# Mutations in a minibinder against a Sandarakinorhabdus TonB family protein

Target, a TonB family protein from Sandarakinorhabdus (possibly a single domain): MKRAALLLMTPALIAANLSAAPQSAPIPPQPKKVVLDADAYPEAARDAGVEGDIAFDLDIDAQGMVTGCKVTKGADQPSGLAADACTLAKINWRFLPARDEAGKKVPGTVHYALAFRISGRCPPPDGQTVCVFL

Starting binder: MYKIYVLQMVNGGEVEQAYNDYKRLGKKLYPTLEEARRIAEEILKSDPRYKGYEIVENGKVVFKKSLLQ

The two are predicted to dock like this:
Amino acid sequence: MKRAALLLMTPALIAANLSAAPQSAPIPPQPKKVVLDADAYPEAARDAGVEGDIAFDLDIDAQGMVTGCKVTKGADQPSGLAADACTLAKINWRFLPARDEAGKKVPGTVHYALAFRISGRCPPPDGQTVCVFL
Amino acid sequence: MYKIYVLQMVNGGEVEQAYNDYKRLGKKLYPTLEEARRIAEEILKSDPRYKGYEIVENGKVVFKKSLLQ
Repeated sequence: MKRAALLLMTPALIAANLSAAPQSAPIPPQPKKVVLDADAYPEAARDAGVEGDIAFDLDIDAQGMVTGCKVTKGADQPSGLAADACTLAKINWRFLPARDEAGKKVPGTVHYALAFRISGRCPPPDGQTVCVFL
Repeated sequence: MYKIYVLQMVNGGEVEQAYNDYKRLGKKLYPTLEEARRIAEEILKSDPRYKGYEIVENGKVVFKKSLLQ
């Protein structure tokens, strides 16, 4: 005489219902405290009447601190416009860090251009350029 | 004494710039809030890149206007 034992199969009960929130797109670093004070126009350039455009890439760590600055335009301009801009950013600027698709704080990069003007016109807004106008 | 900061939107956030009126003898500080606001409003009209301003007294923001929606 054969009795069938009804054993309930235990399905794998652990569906990984990890976080139902949809993954966000990557978010680049964004300004938290980016201030160009009265001395942001380098004194030597101001006194010489020098205008110009510079551009640089900033490395921002997961805490929002500037850890590197690479000049991408205007390194050869006189009166130190590019070098002084990198120094200002590395000392004084603070960012919201980049976030990955999961929303985790990660290192990132951000591009800035500075247009230094005394009497010339600011370039059209492009979302990456700050016009430093006296 | 009152100081003007103008605001631009760059890289998805506000960038603050101290206003220096070198054409008006390098004036950086204004004696009244009314005068500071009048100058700040002229700056706002001069270029659409400006999205607002702050007026600062003794290191504290005492007035802010934002054109951001």

All structures and binding outcomes here were predicted by computation, and none came from an assay.

## N11→Y and K23→L

Binder loop residue N11 lay against target V110 and Y112 and hydrogen-bonded to the backbones of H111 and G127. Binder K23, also in a loop, grazed target I118. Relative to the starting design, the mutations made the predicted interaction much weaker. The variant could not be placed reliably on the target. Tyrosine may have fitted poorly where the small amide had bonded, although the two mutations were not separated.

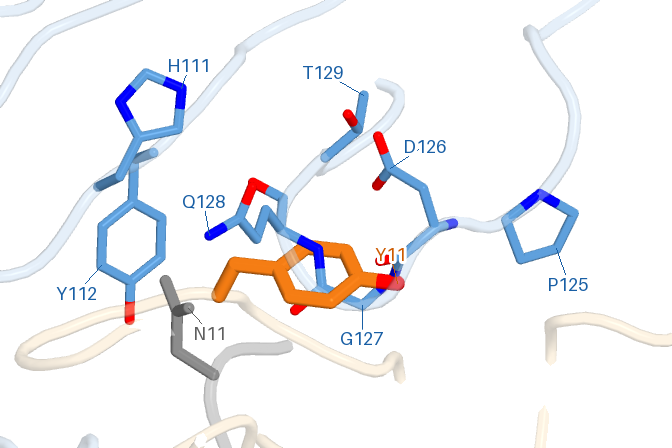
N11→Y overlaid on the earlier pose near target H111, Y112 and G127, with the old side chain gray, the new one orange and target residues blue. Here and below, any dashes link polar atoms that lie close in one sampled model; the description keeps to bonds found in a majority of the models.

## Q8→E and Y53→I

In the binder's first strand, Q8 hydrogen-bonded to the backbone of target C131, while Y53, in the third, made no lasting contact. With these mutations, the incumbent was predicted to remain by far the better binder. No dependable binding arrangement emerged. Charged glutamate lacks glutamine's side-chain hydrogen-bond donor, which may have mattered beside the target backbone.

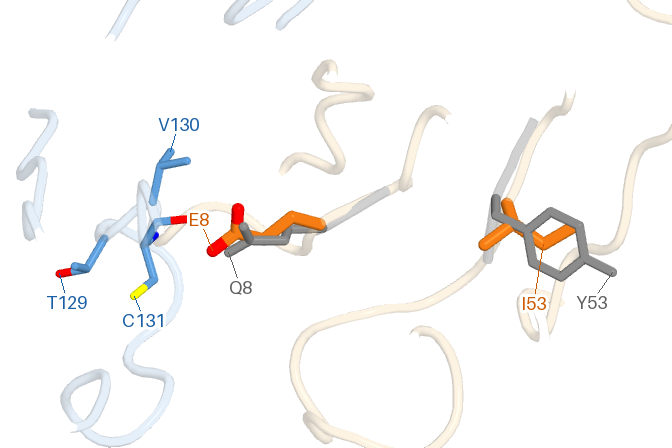
Q8→E and Y53→I overlaid on the earlier pose, with target T129, V130 and C131.

## A18→L and Y50→F

Binder A18, in the second strand, paired its backbone with target L36 and touched D37. Binder loop residue Y50 had no persistent contact. Carrying both mutations, the modelled complex appeared more stable, and the variant became the incumbent.

L18 kept those contacts and reached target A38, while binder F50 and V6 settled against target F133. Added nonpolar packing probably outweighed the loss of binder K3's salt bridge to target D37.

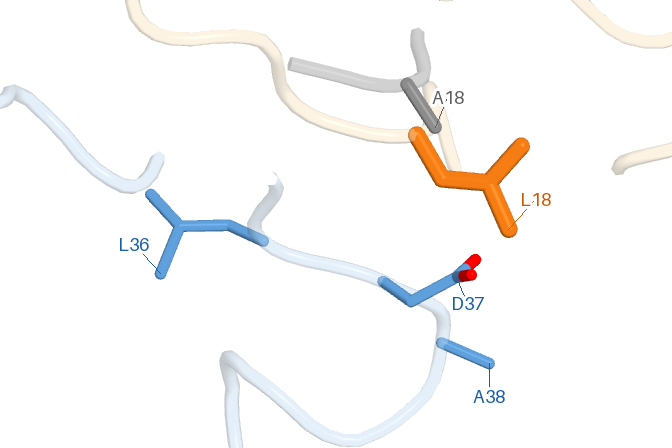
A18→L beside target L36, D37 and A38.

## Q8→E and G13→V

Binder Q8 now both bonded to and lay against target C131, and second-strand G13 brushed target P31. With both mutations in place, the binder was predicted to underperform the incumbent. V13 rested on target P31, but E8 lost C131 and only grazed T129. This second setback involving E8 suggested that the amide suited the site better.

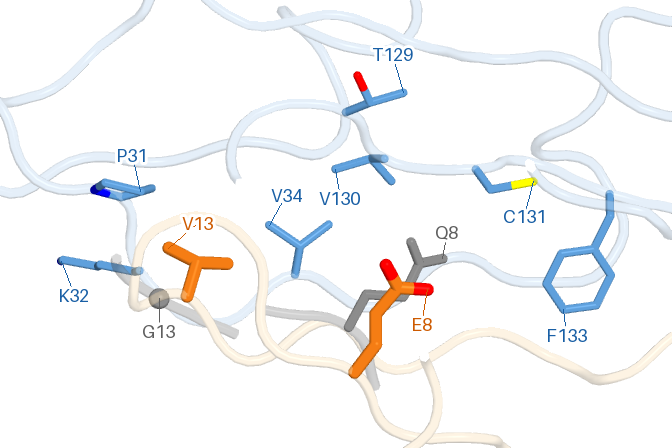
Q8→E and G13→V with target P31, T129 and C131.

## Q17→V and K28→R

Binder Q17, in the second strand, contacted target L36, V132 and F133, bonding to the F133 backbone. Binder loop residue K28 skimmed target A38. In the double mutant, predicted binding was enhanced, and both mutations were carried forward.

V17 retained target L36 and V132, and R28 leaned on A38 despite approaching the like-charged R46. Valine favors strands and plausibly suited this nonpolar patch, but its contribution was not isolated.

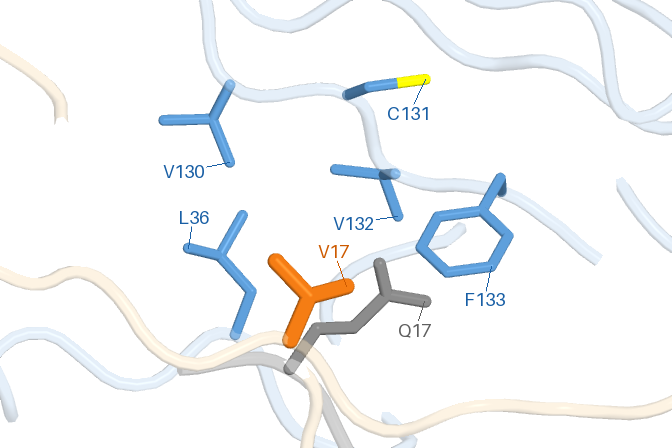
Q17→V among target L36, V132 and F133.

## Q8→L and V10→R

Binder Q8 engaged target C131, and V10, on the same strand, nestled among target Y112, Q128, T129 and V130. Relative to the incumbent, the mutations greatly weakened the predicted interaction. The variant's position was uncertain. Leucine could not supply the side-chain hydrogen bond, and long, charged arginine probably suited valine's niche poorly.

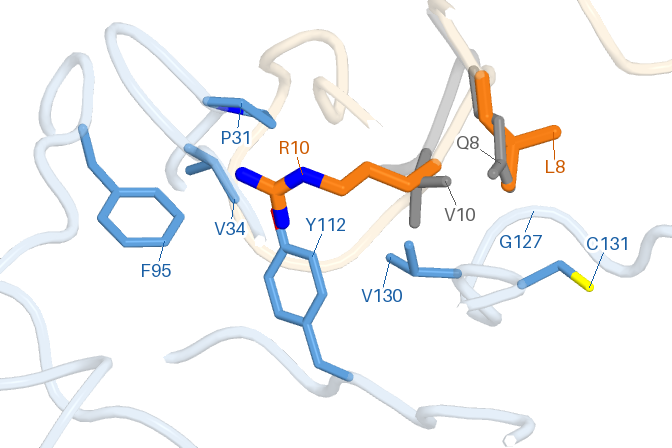
Q8→L and V10→R overlaid on the earlier pose, with target Y112, V130 and C131.

## V17→L and R28→Q

Binder V17 touched target L36 and V132, while binder R28 touched target A38 near R46. Had these mutations been adopted, predicted binding would have roughly matched the incumbent's, so the incumbent stayed. L17 added target F133, whereas Q28 only brushed A38. Either both mutations were tolerated or their effects cancelled.

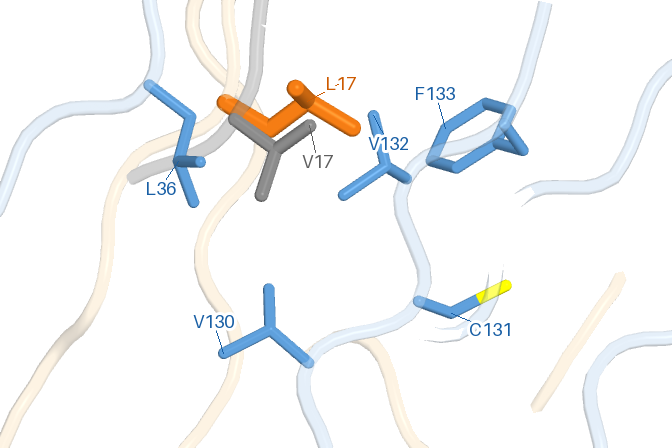
V17→L among target L36, V132 and F133.

## Y5→F and E14→D

Binder Y5, in the first strand, covered target V35 and D37 and hydrogen-bonded to D37. Second-strand E14 lightly touched target P31 and V34. Carrying these mutations, the modelled complex appeared far less stable than the incumbent's, and its geometry was unreliable. Phenylalanine lacks the hydroxyl suited to target D37, and aspartate is a poor strand former, so either could have contributed.

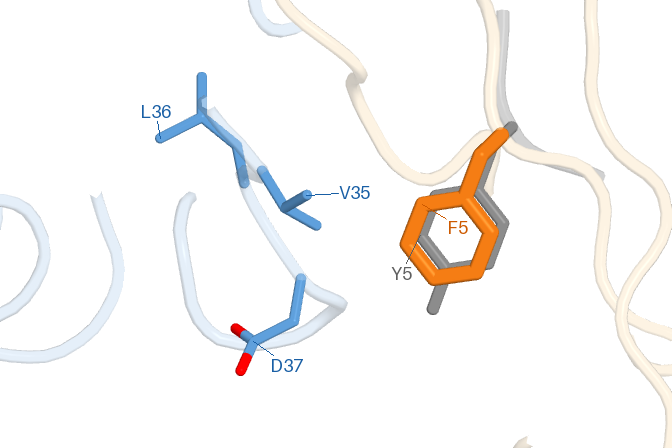
Y5→F beside target V35, L36 and D37.

## V17→A and Y22→F

Binder V17 sat on target L36 and V132, and binder loop residue Y22 on target R46, I118 and L134. With both mutations in place, the binder underperformed the incumbent in the prediction. A17 scarcely reached target L36 and C131, and F22 kept only R46. Reduced packing at both sites was the likely cause.

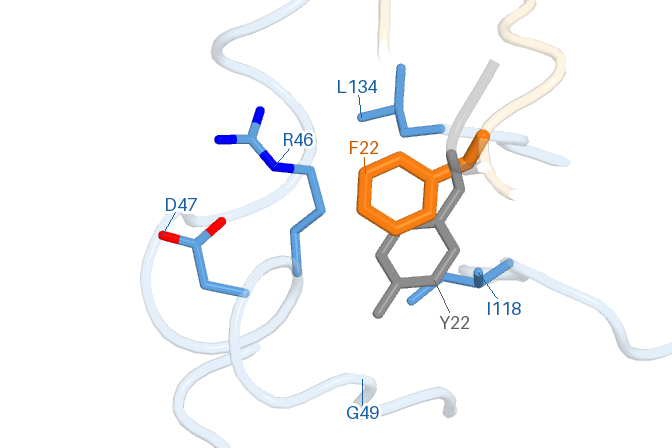
Y22→F with target R46, D47, I118 and L134.

## E16→M and N20→S

Binder E16, in the second strand, paired its backbone with target V34 and L36 and lay over V35. Binder loop residue N20 touched target L134. Predicted binding was enhanced in this mutant, which became the incumbent.

M16 made the same contacts, and S20 only grazed target F133 and L134. Nearby, binder Y22 gained a hydrogen bond to target D47, and binder K23 settled on target I118. Methionine may have covered nonpolar V35 better, or serine may have let the loop adjust.

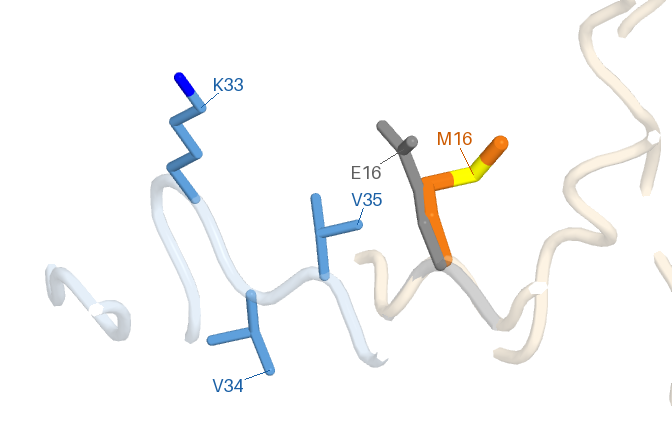
E16→M beside target K33, V34 and V35.

## Y5→N and F50→I

Binder Y5 engaged target V35 and D37, and binder F50 rested on target F133. Relative to the incumbent, the mutations made the predicted interaction much weaker. Neither new residue held a contact, and binder V6 also left target F133. The smaller side chains apparently could not span the gaps that the rings had filled.

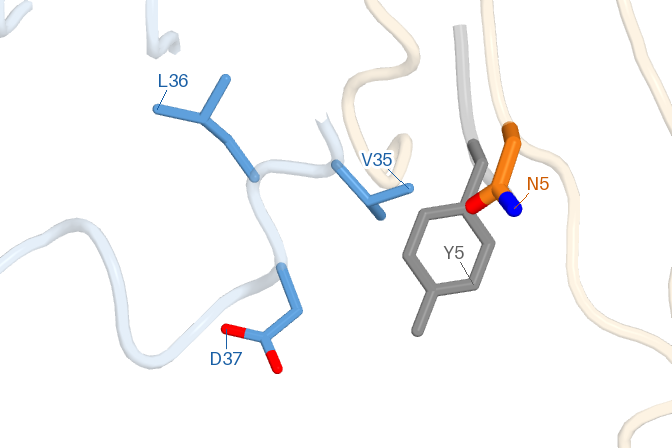
Y5→N with target V35, L36 and D37.

## K3→R and V17→F

Binder K3, in the first strand, only skimmed target D37, while binder V17 contacted target L36 and V132. With these mutations, the incumbent was expected to remain much the better binder. R3 made no lasting contact, and F17 exchanged target L36 and V132 for F133. Binder Y22 and K23 also lost their links to target D47 and I118, respectively. Leaving the L36–V132 patch may have been costly.

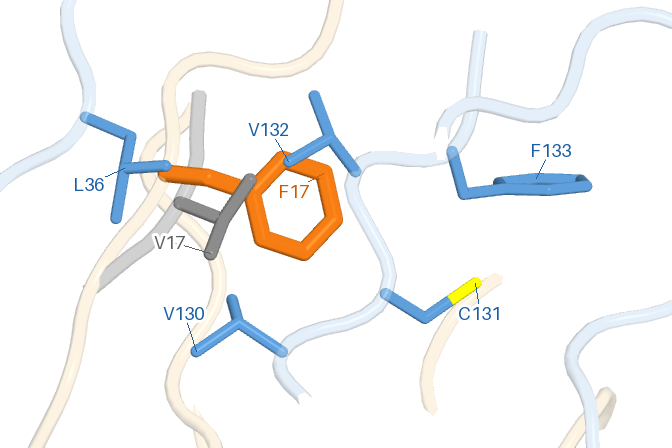
V17→F with target L36, V132 and F133.

## V17→Y and L18→E

Binder V17 occupied that patch, and binder L18 paired with target L36 while touching D37 and A38. Carrying both mutations, the modelled complex appeared about as stable as the incumbent's, and neither was kept.

Y17 retained the patch and bonded to the backbone of target F133, so ring size alone was unlikely to explain the F17 result. E18 added a hydrogen bond to the backbone of target A38. These gains perhaps offset binder Y5's loss of target D37.

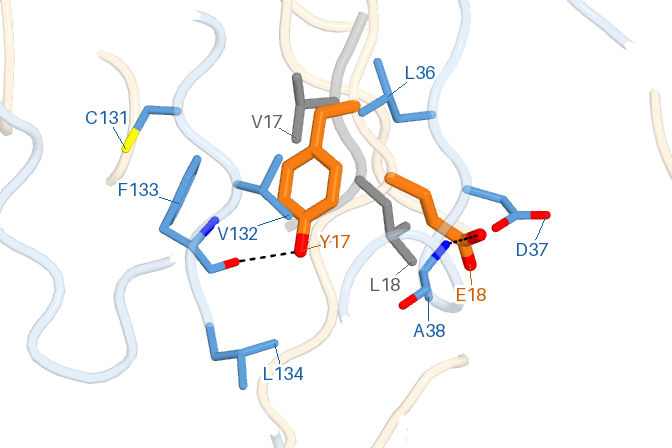
V17→Y and L18→E with target L36, A38, V132 and F133.

## V10→G and I43→V

Binder V10 filled the niche between target Y112 and V130, and I43, in the binder's helix, touched target F133. With both mutations in place, the binder was predicted to fall far short of the incumbent. No trustworthy placement was found. Both mutations removed nonpolar bulk, and glycine may also have loosened the strand.

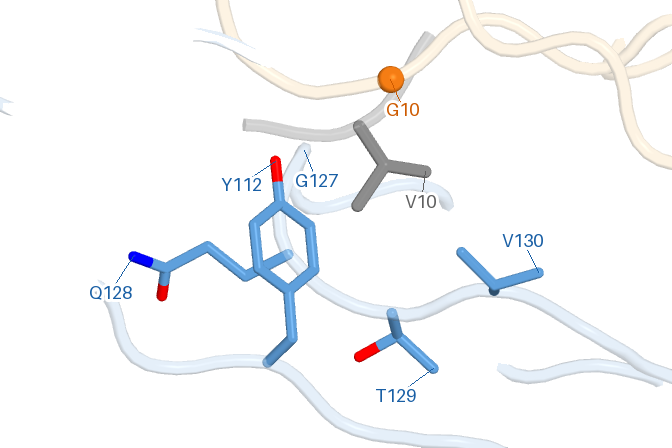
V10→G with target Y112, Q128, T129 and V130.

## Y22→N and I43→L

Binder Y22 lay against target R46 and L134 and bonded to D47, while binder I43 met target F133. Predicted binding was sharply diminished in the mutant. N22 instead touched target I118 and bonded to its backbone, and L43 lost steady contact. Asparagine probably lacked tyrosine's reach, and isoleucine's branching may have mattered at F133.

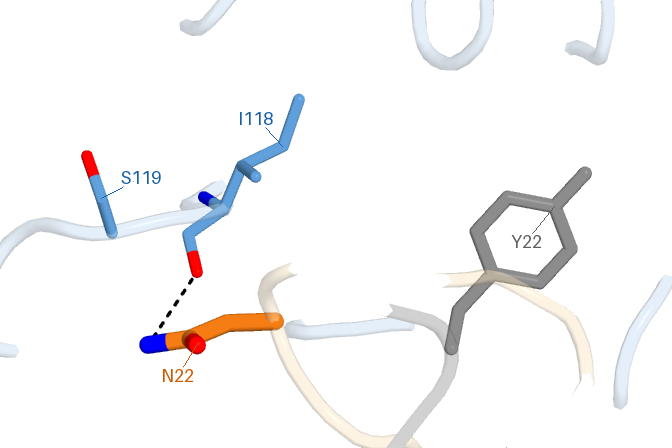
Y22→N beside target I118 and S119, with the earlier binder overlaid on the new pose.

## Y5→H and N11→V

Binder Y5 held target V35 and D37, while binder N11 touched target V110, Y112 and Q128 and bonded to H111 and G127. Relative to the incumbent, the mutations weakened the predicted interaction greatly. H5 only brushed its partners, V11 kept only target G127, and binder V10 lost target T129 and V130. Valine cannot make the side-chain bond to target H111, which may have anchored this loop.

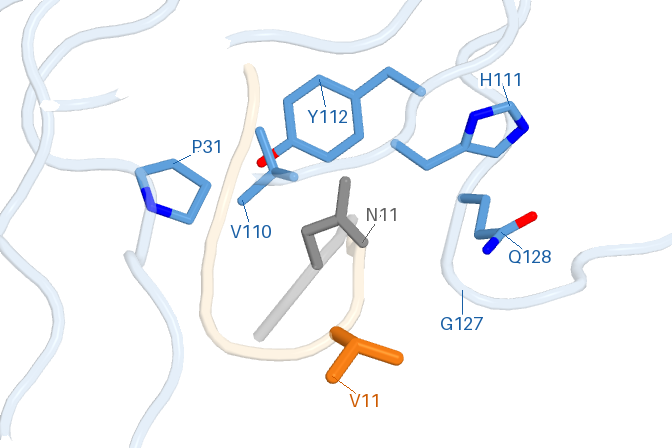
N11→V with target V110, H111, Y112 and G127.

## V6→A and R49→Y

Binder V6, in the first strand, touched target F133. Binder loop residue R49 bonded to the backbone of target P123 and lay on P125. Had these mutations gone ahead, the incumbent would have been the better predicted binder.

Y49 contacted target C122, P123, P125 and C131, trading the P123 bond for one to the T129 backbone. However, binder A6 and I43 both lost target F133, which possibly outweighed that wider footprint.

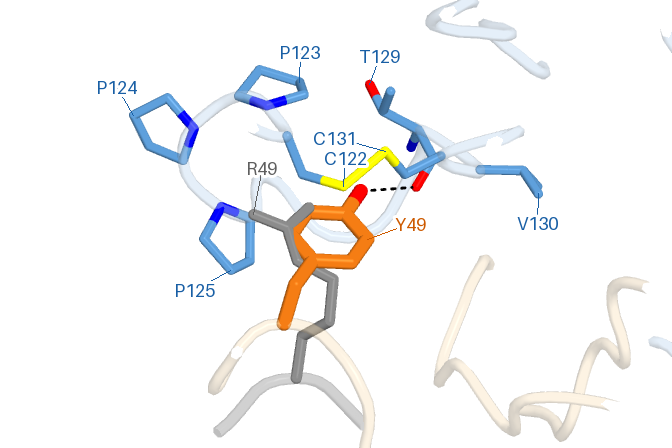
R49→Y with target C122, P123, P125, T129 and C131.

## Y19→R and R49→Y

Binder loop residue Y19 covered target F133 and L134, and binder R49 engaged target P123 and P125. Carrying both mutations, the modelled complex appeared less stable than the incumbent's. R19 kept only target F133, and Y49 repeated its wider contacts. Both Y49 variants lost the links from binder Y22 to target D47 and from binder K23 to target I118, suggesting a cost elsewhere in the interface.

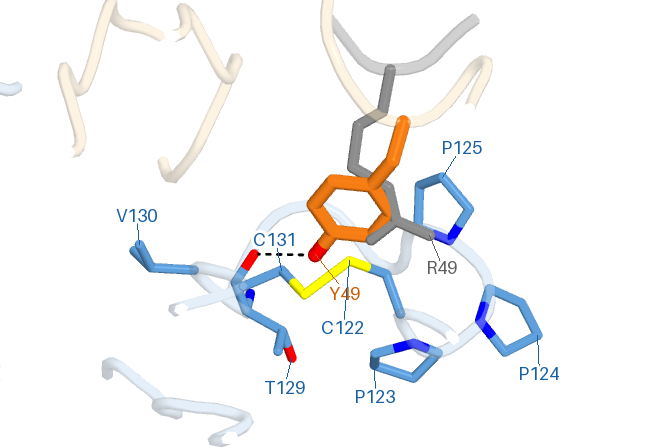
R49→Y beside target C122, P123, P125 and C131.

## E14→D and D21→E

Binder E14 grazed target P31 and V34, and binder loop residue D21 grazed target L134. With both mutations in place, the binder was predicted to underperform the incumbent by a wide margin. D14 kept its faint contacts, E21 held none, and binder V17, Y22 and K23 each lost an interaction. The mutated residues' own contacts did not explain so large a drop, though both D14 variants fared poorly, consistent with a destabilized strand.

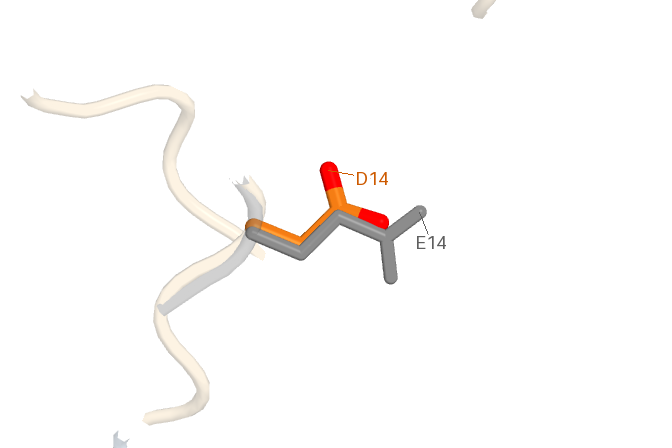
Close-up of E14→D, with no target residue near enough to be drawn.

## The resulting design

The best design carried E16→M, Q17→V, A18→L, N20→S, K28→R and Y50→F. It was predicted to bind far better than the starting design, with a confidently modelled interface.

Final binder: MYKIYVLQMVNGGEVMVLYSDYKRLGKRLYPTLEEARRIAEEILKSDPRFKGYEIVENGKVVFKKSLLQ

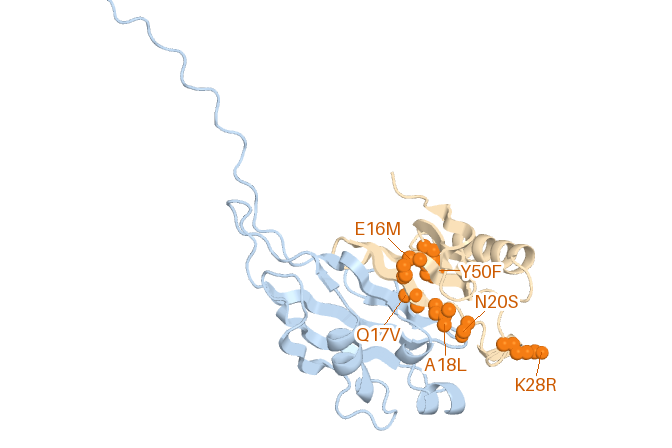
The whole final complex, with the target pale blue, the binder pale orange and side chains that differ from the start as orange spheres.

## What the predictions favored

Because mutations came in pairs, single-position preferences remained inferences. The predictions favored a binder strand pairing with target V34 and L36 through positions 16 and 18, where methionine and leucine served well. Binder position 17 needed enough side chain to reach target L36 and V132: valine, leucine and tyrosine did, while alanine and phenylalanine fell short of that packing. Target F133 was best surrounded by binder V6, Y19, I43 and F50, and binder V10 suited the niche at target Y112 and V130.

Around this nonpolar packing, the predictions favored specific hydrogen bonds from the binder: Y5 to target D37, Y22 to target D47, and Q8, N11 and R49 to the backbones of target C131, H111 and P123, respectively. They argued against shrinking the nonpolar anchors, placing aspartate at binder position 14, or giving up those polar side chains, even for a residue that touched more of the target.